Scientist: The target is a DUF1934 domain-containing protein from Bacillales.

Target sequence: MDSKTAGQTVQIRLHSSIQHPGQDKETHQIEALGRYVEKMGSSYLQYEEDQDGQKIQTTVKLGSDDALIMRSGAIKMRLPFSVGDDRQGEYRNNHVTFKLQVKTKVLRFIEEEMSGEFEVAYELYAEGSLLGTYELSITYSEGIK

Starting minibinder sequence: SLEELLRRLYELEERYGKAFRILIKIILRQFGRESMEDFTEEEARIAVNFLESFFPDVEGERR

Co-folded model of the target and the binder:
Amino acid sequence: MDSKTAGQTVQIRLHSSIQHPGQDKETHQIEALGRYVEKMGSSYLQYEEDQDGQKIQTTVKLGSDDALIMRSGAIKMRLPFSVGDDRQGEYRNNHVTFKLQVKTKVLRFIEEEMSGEFEVAYELYAEGSLLGTYELSITYSEGIK
Amino acid sequence: SLEELLRRLYELEERYGKAFRILIKIILRQFGRESMEDFTEEEARIAVNFLESFFPDVEGERR
């Protein structure tokens, strides 16, 4: 059947940074194998992270006008992005929910036949107060490996 | 233990300051508590786990 619908294995390289008020910026780099999937006209990346024995599943809906990051693990996270249109995000588990304002500063997606680049920079606010500034840059490629 | 979990919450408060205080206030409200010391052990565990996932690096290196 169509391999794009079932997903394709991709190599993912991810750079992220987080800065909370009054703290130094922290940066992280991750390499992972993941999947690239096309579904209902949209492009998605799916990958897994292993942090201290805990698995975290991430799905990114890629886009230049709108994007979405979802994570599952100890808490579930949903962050919608749109430059110039603040959106509501959410961090939750079965007991606690943070509803957050997502202010998107940069959103970029460049896609080629066998690879792509995605970048988002954003701020999170809770009840009108800044919680932090975040950047995420992902490159992915299918191919030799 | 509850005492150990509260100690972790105090460590998060010292490290993250205002961001922690905003978030812990939301958690307190959702559990119907007025202070962290009023948490049950289960509530404190949920709070620690939630905040540690939100603030990914609570304990820095010893040095």

All structures and binding outcomes here are computed predictions, without experimental support.

How does the starting design respond to Phe31Asn in helix 2 together with Phe55Thr in helix 3?

Colleague: That variant is expected to be a much weaker binder. Asn31 loses the phenylalanine's contact with target Val96, while Thr55 still meets target His20, and the binder shifts. Trading aromatic rings for small polar groups probably buries less surface, though neither mutation can be blamed alone. The start remains our reference, the design we build on and compare against.

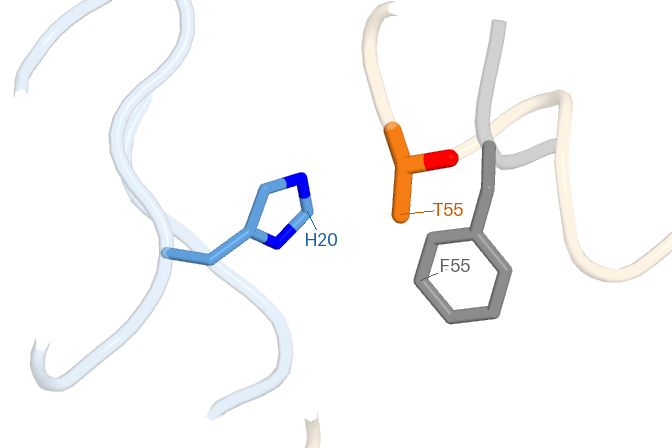
Phe55Thr beside target His20, with the old side chain gray, the new one orange and the target blue. Here and below, any dashes link polar atoms that lie close in one sampled model; the text goes by what most predictions agree on, which may be fewer bonds.

Scientist: What about Arg15Glu in helix 1 with Leu51Phe in helix 3?

Colleague: A large predicted loss. Glu15 keeps a backbone hydrogen bond with target Gln23, but reversing the charge removes the salt bridge to target Glu26. Phe51 also fails to hold leucine's contact with target Phe98. Either change could be responsible.

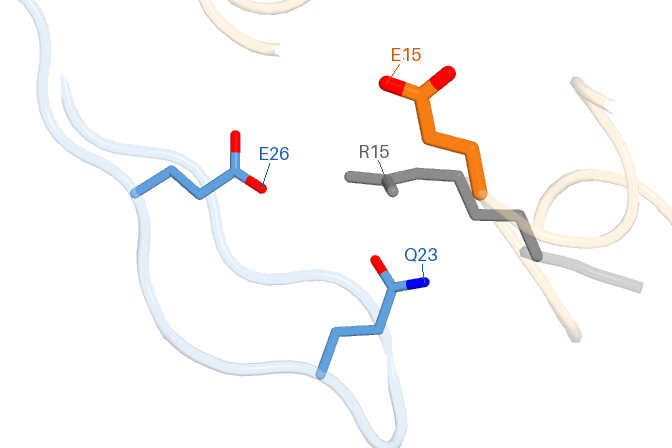
Arg15Glu with target Gln23 and Glu26.

Scientist: And two tryptophans, Ala19Trp in helix 2 and Phe50Trp in helix 3?

Colleague: The modelled interaction gets weaker. Ala19 only grazes target Leu131, whereas Trp19 reaches target His20, Pro21 and Gln23. Trp50 hydrogen-bonds to target Tyr91 but gives up target Ile75, Arg92 and Asn93. The binder moves and its Arg15 and Tyr16 lose their contacts, suggesting that the added bulk displaces helix 1.

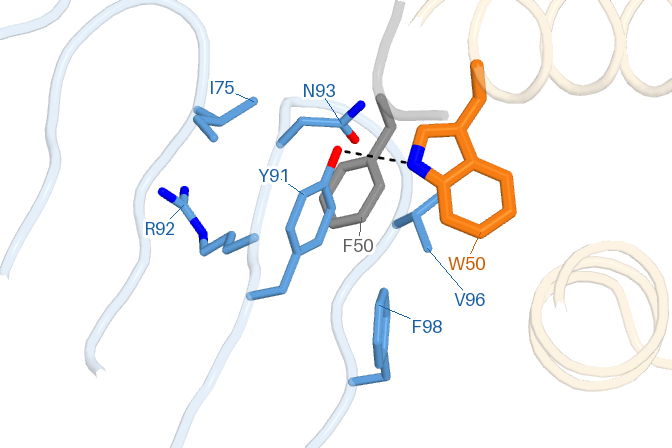
Phe50Trp among target Ile75, Tyr91, Arg92, Asn93, Val96 and Phe98.

Scientist: What does Ala19Tyr do alone?

Colleague: It makes a far poorer predicted binder. Tyrosine gains a hydrogen bond to target His20, but the pose changes: binder Phe55 loses that histidine, and binder Arg15 loses its salt bridge. A large ring here seems to make new contacts at the expense of existing ones.

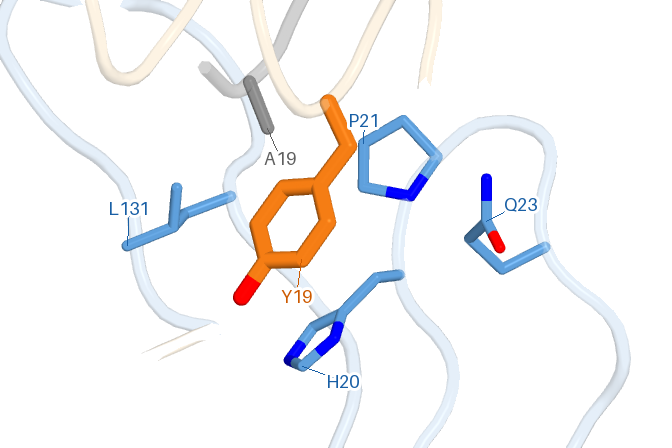
Ala19Tyr near target His20, Pro21, Gln23 and Leu131.

Scientist: Further along helix 2, how does Ile26Glu fare?

Colleague: It is expected to hurt badly. Isoleucine rests against target Phe98 and Glu127. Glutamate still touches the ring but brings a negative charge close to Glu127, whose salt bridge with binder Arg29 disappears. Repulsion is the likely cause.

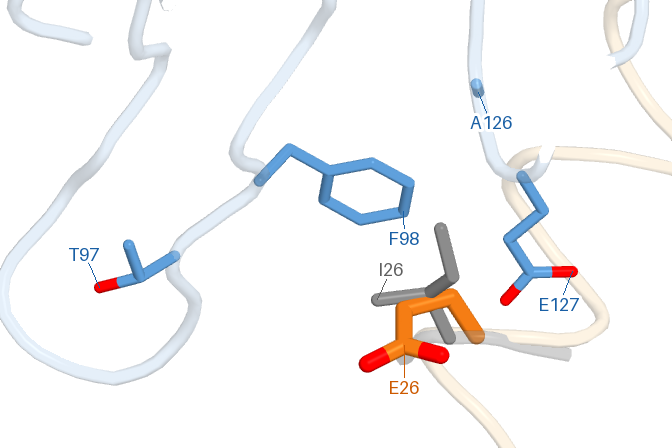
Ile26Glu with target Thr97, Phe98, Ala126 and Glu127.

Scientist: What happens with Ser53Met and Pro56Phe, both in helix 3?

Colleague: The pair is a predicted gain and becomes the reference. Methionine extends serine's contact with target Ile75 to target Ile56 and Ala74. Phe56 leaves proline's partner, target Ile18, and only brushes target Glu49 and Arg71. Binder Phe54 also gains a backbone hydrogen bond with target Tyr91. Wider hydrophobic contact or a helix freed of proline could explain it, but their effects aren't separated.

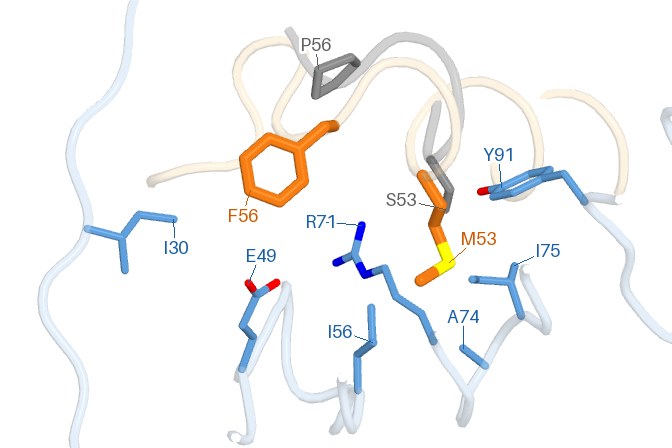
Ser53Met and Pro56Phe with target residues including Glu49, Ile56, Arg71, Ala74 and Ile75.

Scientist: On that background, what about Gln30Met in helix 2?

Colleague: It is expected to be a weaker binder. Both side chains touch target Val96, but methionine lacks the amide that hydrogen-bonds to the backbone of target Thr97. Binder Phe31 loses Val96 too. A polar group apparently suits this exposed stretch of strand backbone.

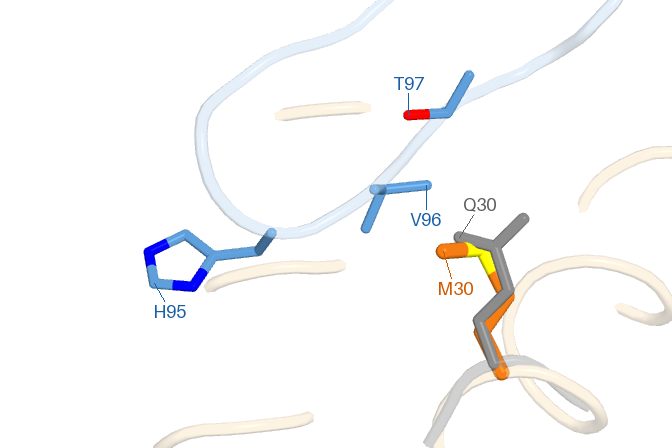
Gln30Met beside target His95, Val96 and Thr97.

Scientist: And Leu51Phe by itself?

Colleague: The modelled interaction gets much weaker. Leucine sits against target Phe98, which the new ring hardly reaches, and binder Phe54 loses target Leu131. The rigid ring probably fits this space poorly. That could account for the earlier loss alongside Arg15Glu, though it doesn't show that the charge reversal is harmless.

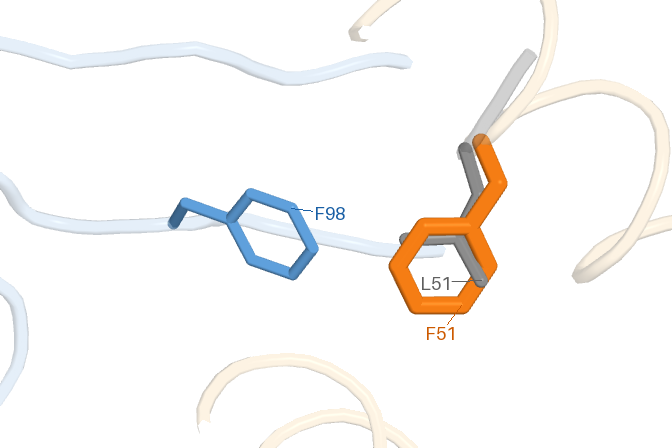
Leu51Phe next to target Phe98.

Scientist: What comes of Gly60Phe, in the loop after helix 3?

Colleague: This one is a better predicted binder, and it is carried forward as the reference. Glycine has no lasting contact, while phenylalanine lies against target Leu14, Ile69, Arg71 and Leu136, plausibly covering a largely hydrophobic patch on the strands. The binder repositions, so that its Asp57 hydrogen-bonds to target Tyr91 and its Arg15 lets go of target Gln23.

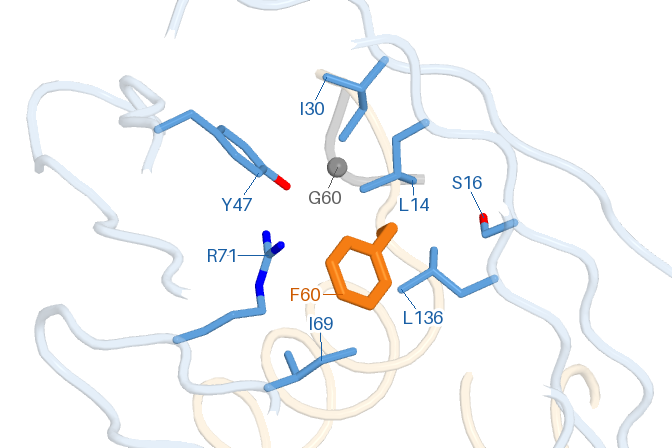
Gly60Phe near target Leu14, Ile69, Arg71 and Leu136, with the old binder laid onto the new pose.

Scientist: How about Tyr16Lys in helix 1 with Met53Asn?

Colleague: Predicted binding is about the same, so the reference stays. Lys16 trades tyrosine's contact with target His20 for a salt bridge to target Glu26, but binder Arg15 loses its own bridge there. Asn53 keeps methionine's contact with target Ile75 and the backbone hydrogen bond with target Tyr91. Gains and losses may cancel, and methionine doesn't appear essential in this combination.

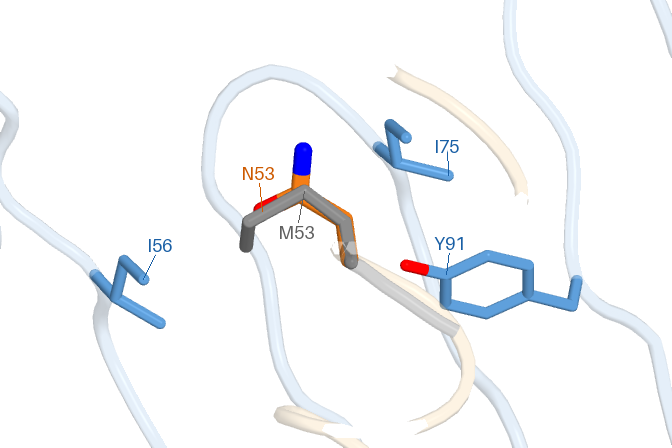
Met53Asn with target Ile56, Ile75 and Tyr91.

Scientist: What does Phe50Glu do?

Colleague: It brings a large predicted loss. Glutamate hydrogen-bonds to target Asn93 and stays against target Tyr91, Val96 and Phe98, but drops the ring's contacts with target Ile75 and Arg92. Partly burying a charge among those nonpolar surfaces probably costs more than the hydrogen bond returns.

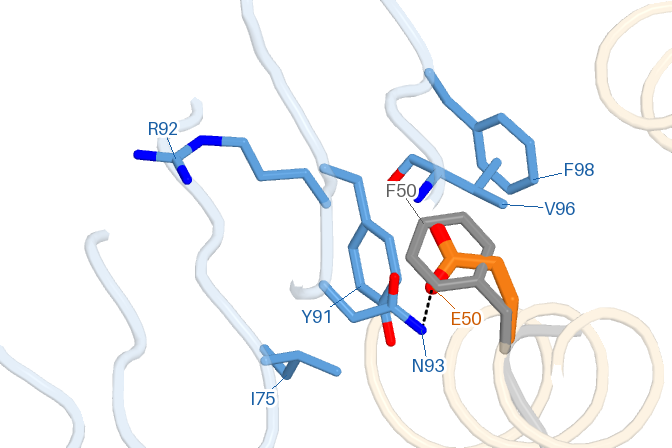
Phe50Glu amid target Ile75, Tyr91, Arg92, Asn93, Val96 and Phe98.

Scientist: And Leu23Met in helix 2?

Colleague: That mutation is expected to hurt. Both residues meet target Phe98 and Leu131, so the contacts don't explain the result. Holding the more flexible methionine still may carry a cost.

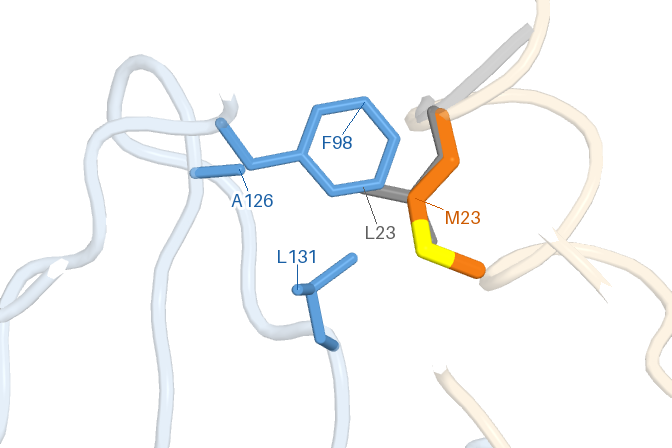
Leu23Met near target Phe98, Ala126 and Leu131.

Scientist: Back in helix 3, how does Phe50Thr compare?

Colleague: The modelled interaction is essentially unchanged, and the reference keeps phenylalanine. Threonine gives up target Ile75, Tyr91 and Arg92, retains target Val96 and Phe98, and hydrogen-bonds to target Asn93. The ring therefore seems dispensable, which points to charge as glutamate's problem here.

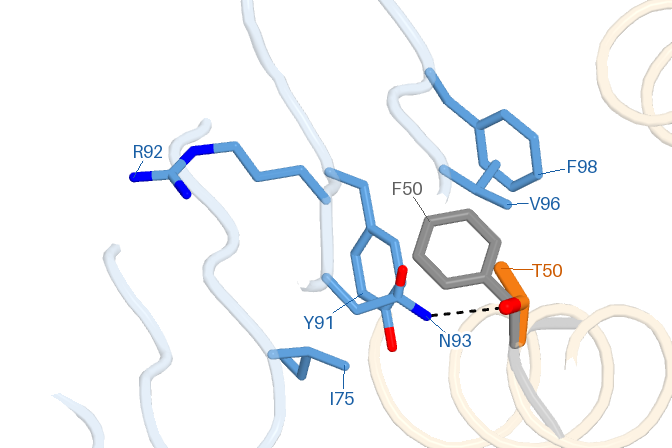
Phe50Thr with target Ile75, Tyr91, Arg92, Asn93, Val96 and Phe98.

Scientist: What if Leu23Ile is combined with Asp57Tyr in helix 3?

Colleague: The result is a much poorer predicted binder. Ile23 keeps target Phe98 but loses target Leu131. Tyr57 leans on target Glu49, Ile56 and Arg71, sacrificing aspartate's salt bridge to that arginine and its hydrogen bond to target Tyr91. Both the altered branching and the lost charge pairing may contribute.

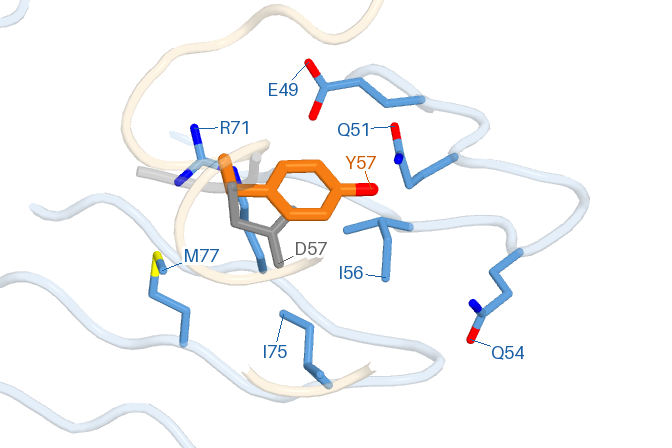
Asp57Tyr with target residues including Glu49, Ile56 and Arg71.

Scientist: In the loop, what about Phe60Ile with Glu61Ala?

Colleague: Together they are a predicted loss. Ile60 touches target Leu14 and Ser16 but no longer reaches target Ile69, Arg71 or Leu136. Ala61 loses glutamate's contact with target His28 and merely skims target Ile30, while binder Glu59 loses hydrogen bonds to target Ser16 and His20. The smaller side chains probably anchor the loop less well, though their shares are unknown.

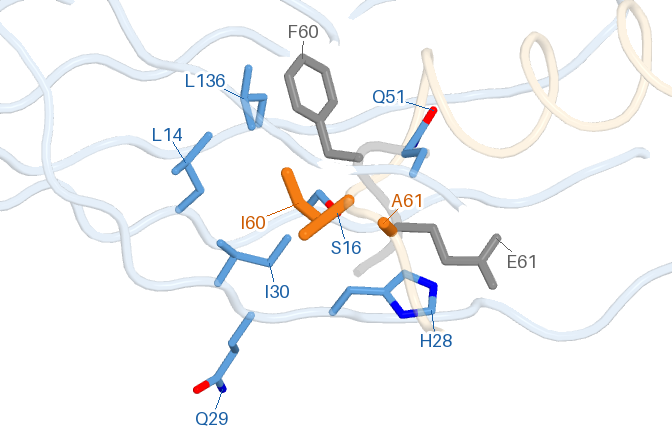
Phe60Ile and Glu61Ala near target Leu14, Ser16, His28, Ile30 and Leu136.

Scientist: How does Ile24Val in helix 2 turn out?

Colleague: It makes no real difference to predicted binding, and isn't kept. Neither side chain has a persistent contact with the target, so trimming a carbon here presumably leaves the interface alone.

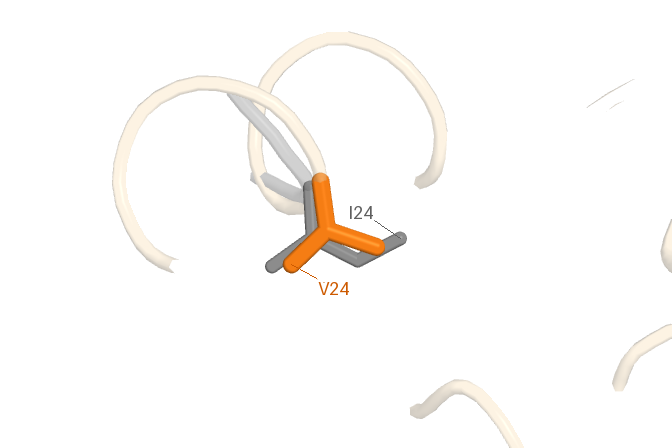
Ile24Val, with no target residue close enough to be drawn.

Scientist: Which design is best overall?

Colleague: The one carrying Ser53Met, Pro56Phe and Gly60Phe. It is expected to be a much stronger binder than the start, and its interface is modelled with confidence.

Final sequence: SLEELLRRLYELEERYGKAFRILIKIILRQFGRESMEDFTEEEARIAVNFLEMFFFDVEFERR

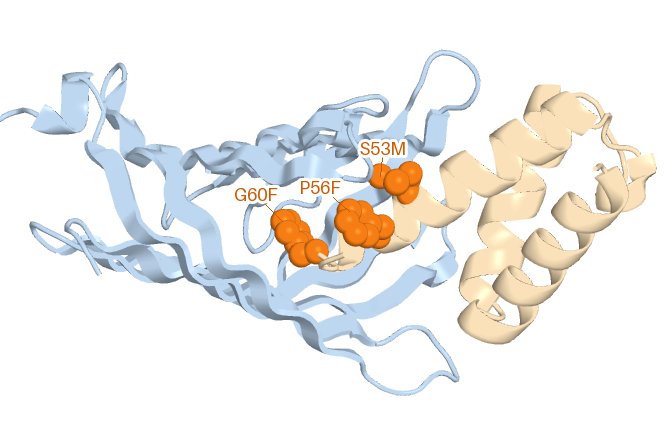
The final complex, with the target pale blue, the binder pale orange and the side chains that differ from the start as orange spheres.

Scientist: So what does this target want from a binder?

Colleague: The predictions favor hydrophobic side chains from helices 2 and 3 over target Val96, Phe98 and Leu131. Shape matters there: leucine is preferred at binder positions 23 and 51, and isoleucine suits 26. Position 50 accepts either phenylalanine or the small, neutral threonine. Phenylalanine at 60 extends the interface to target Leu14, Ile69 and Leu136, and binder Met53 and Phe56 are favored as a pair.

Around that core, the models favor matched polar partners, most clearly binder Gln30 against the backbone of target Thr97. Binder Arg15, Arg29 and Asp57 pair with target Glu26, Glu127 and Arg71, respectively, although no variant isolates those bridges.

The predictions argue against negative charge at binder positions 26 and 50, bulky rings at 19 and 51, and replacing both Phe31 and Phe55 with small polar residues. A new contact is always worth weighing against the ones it displaces.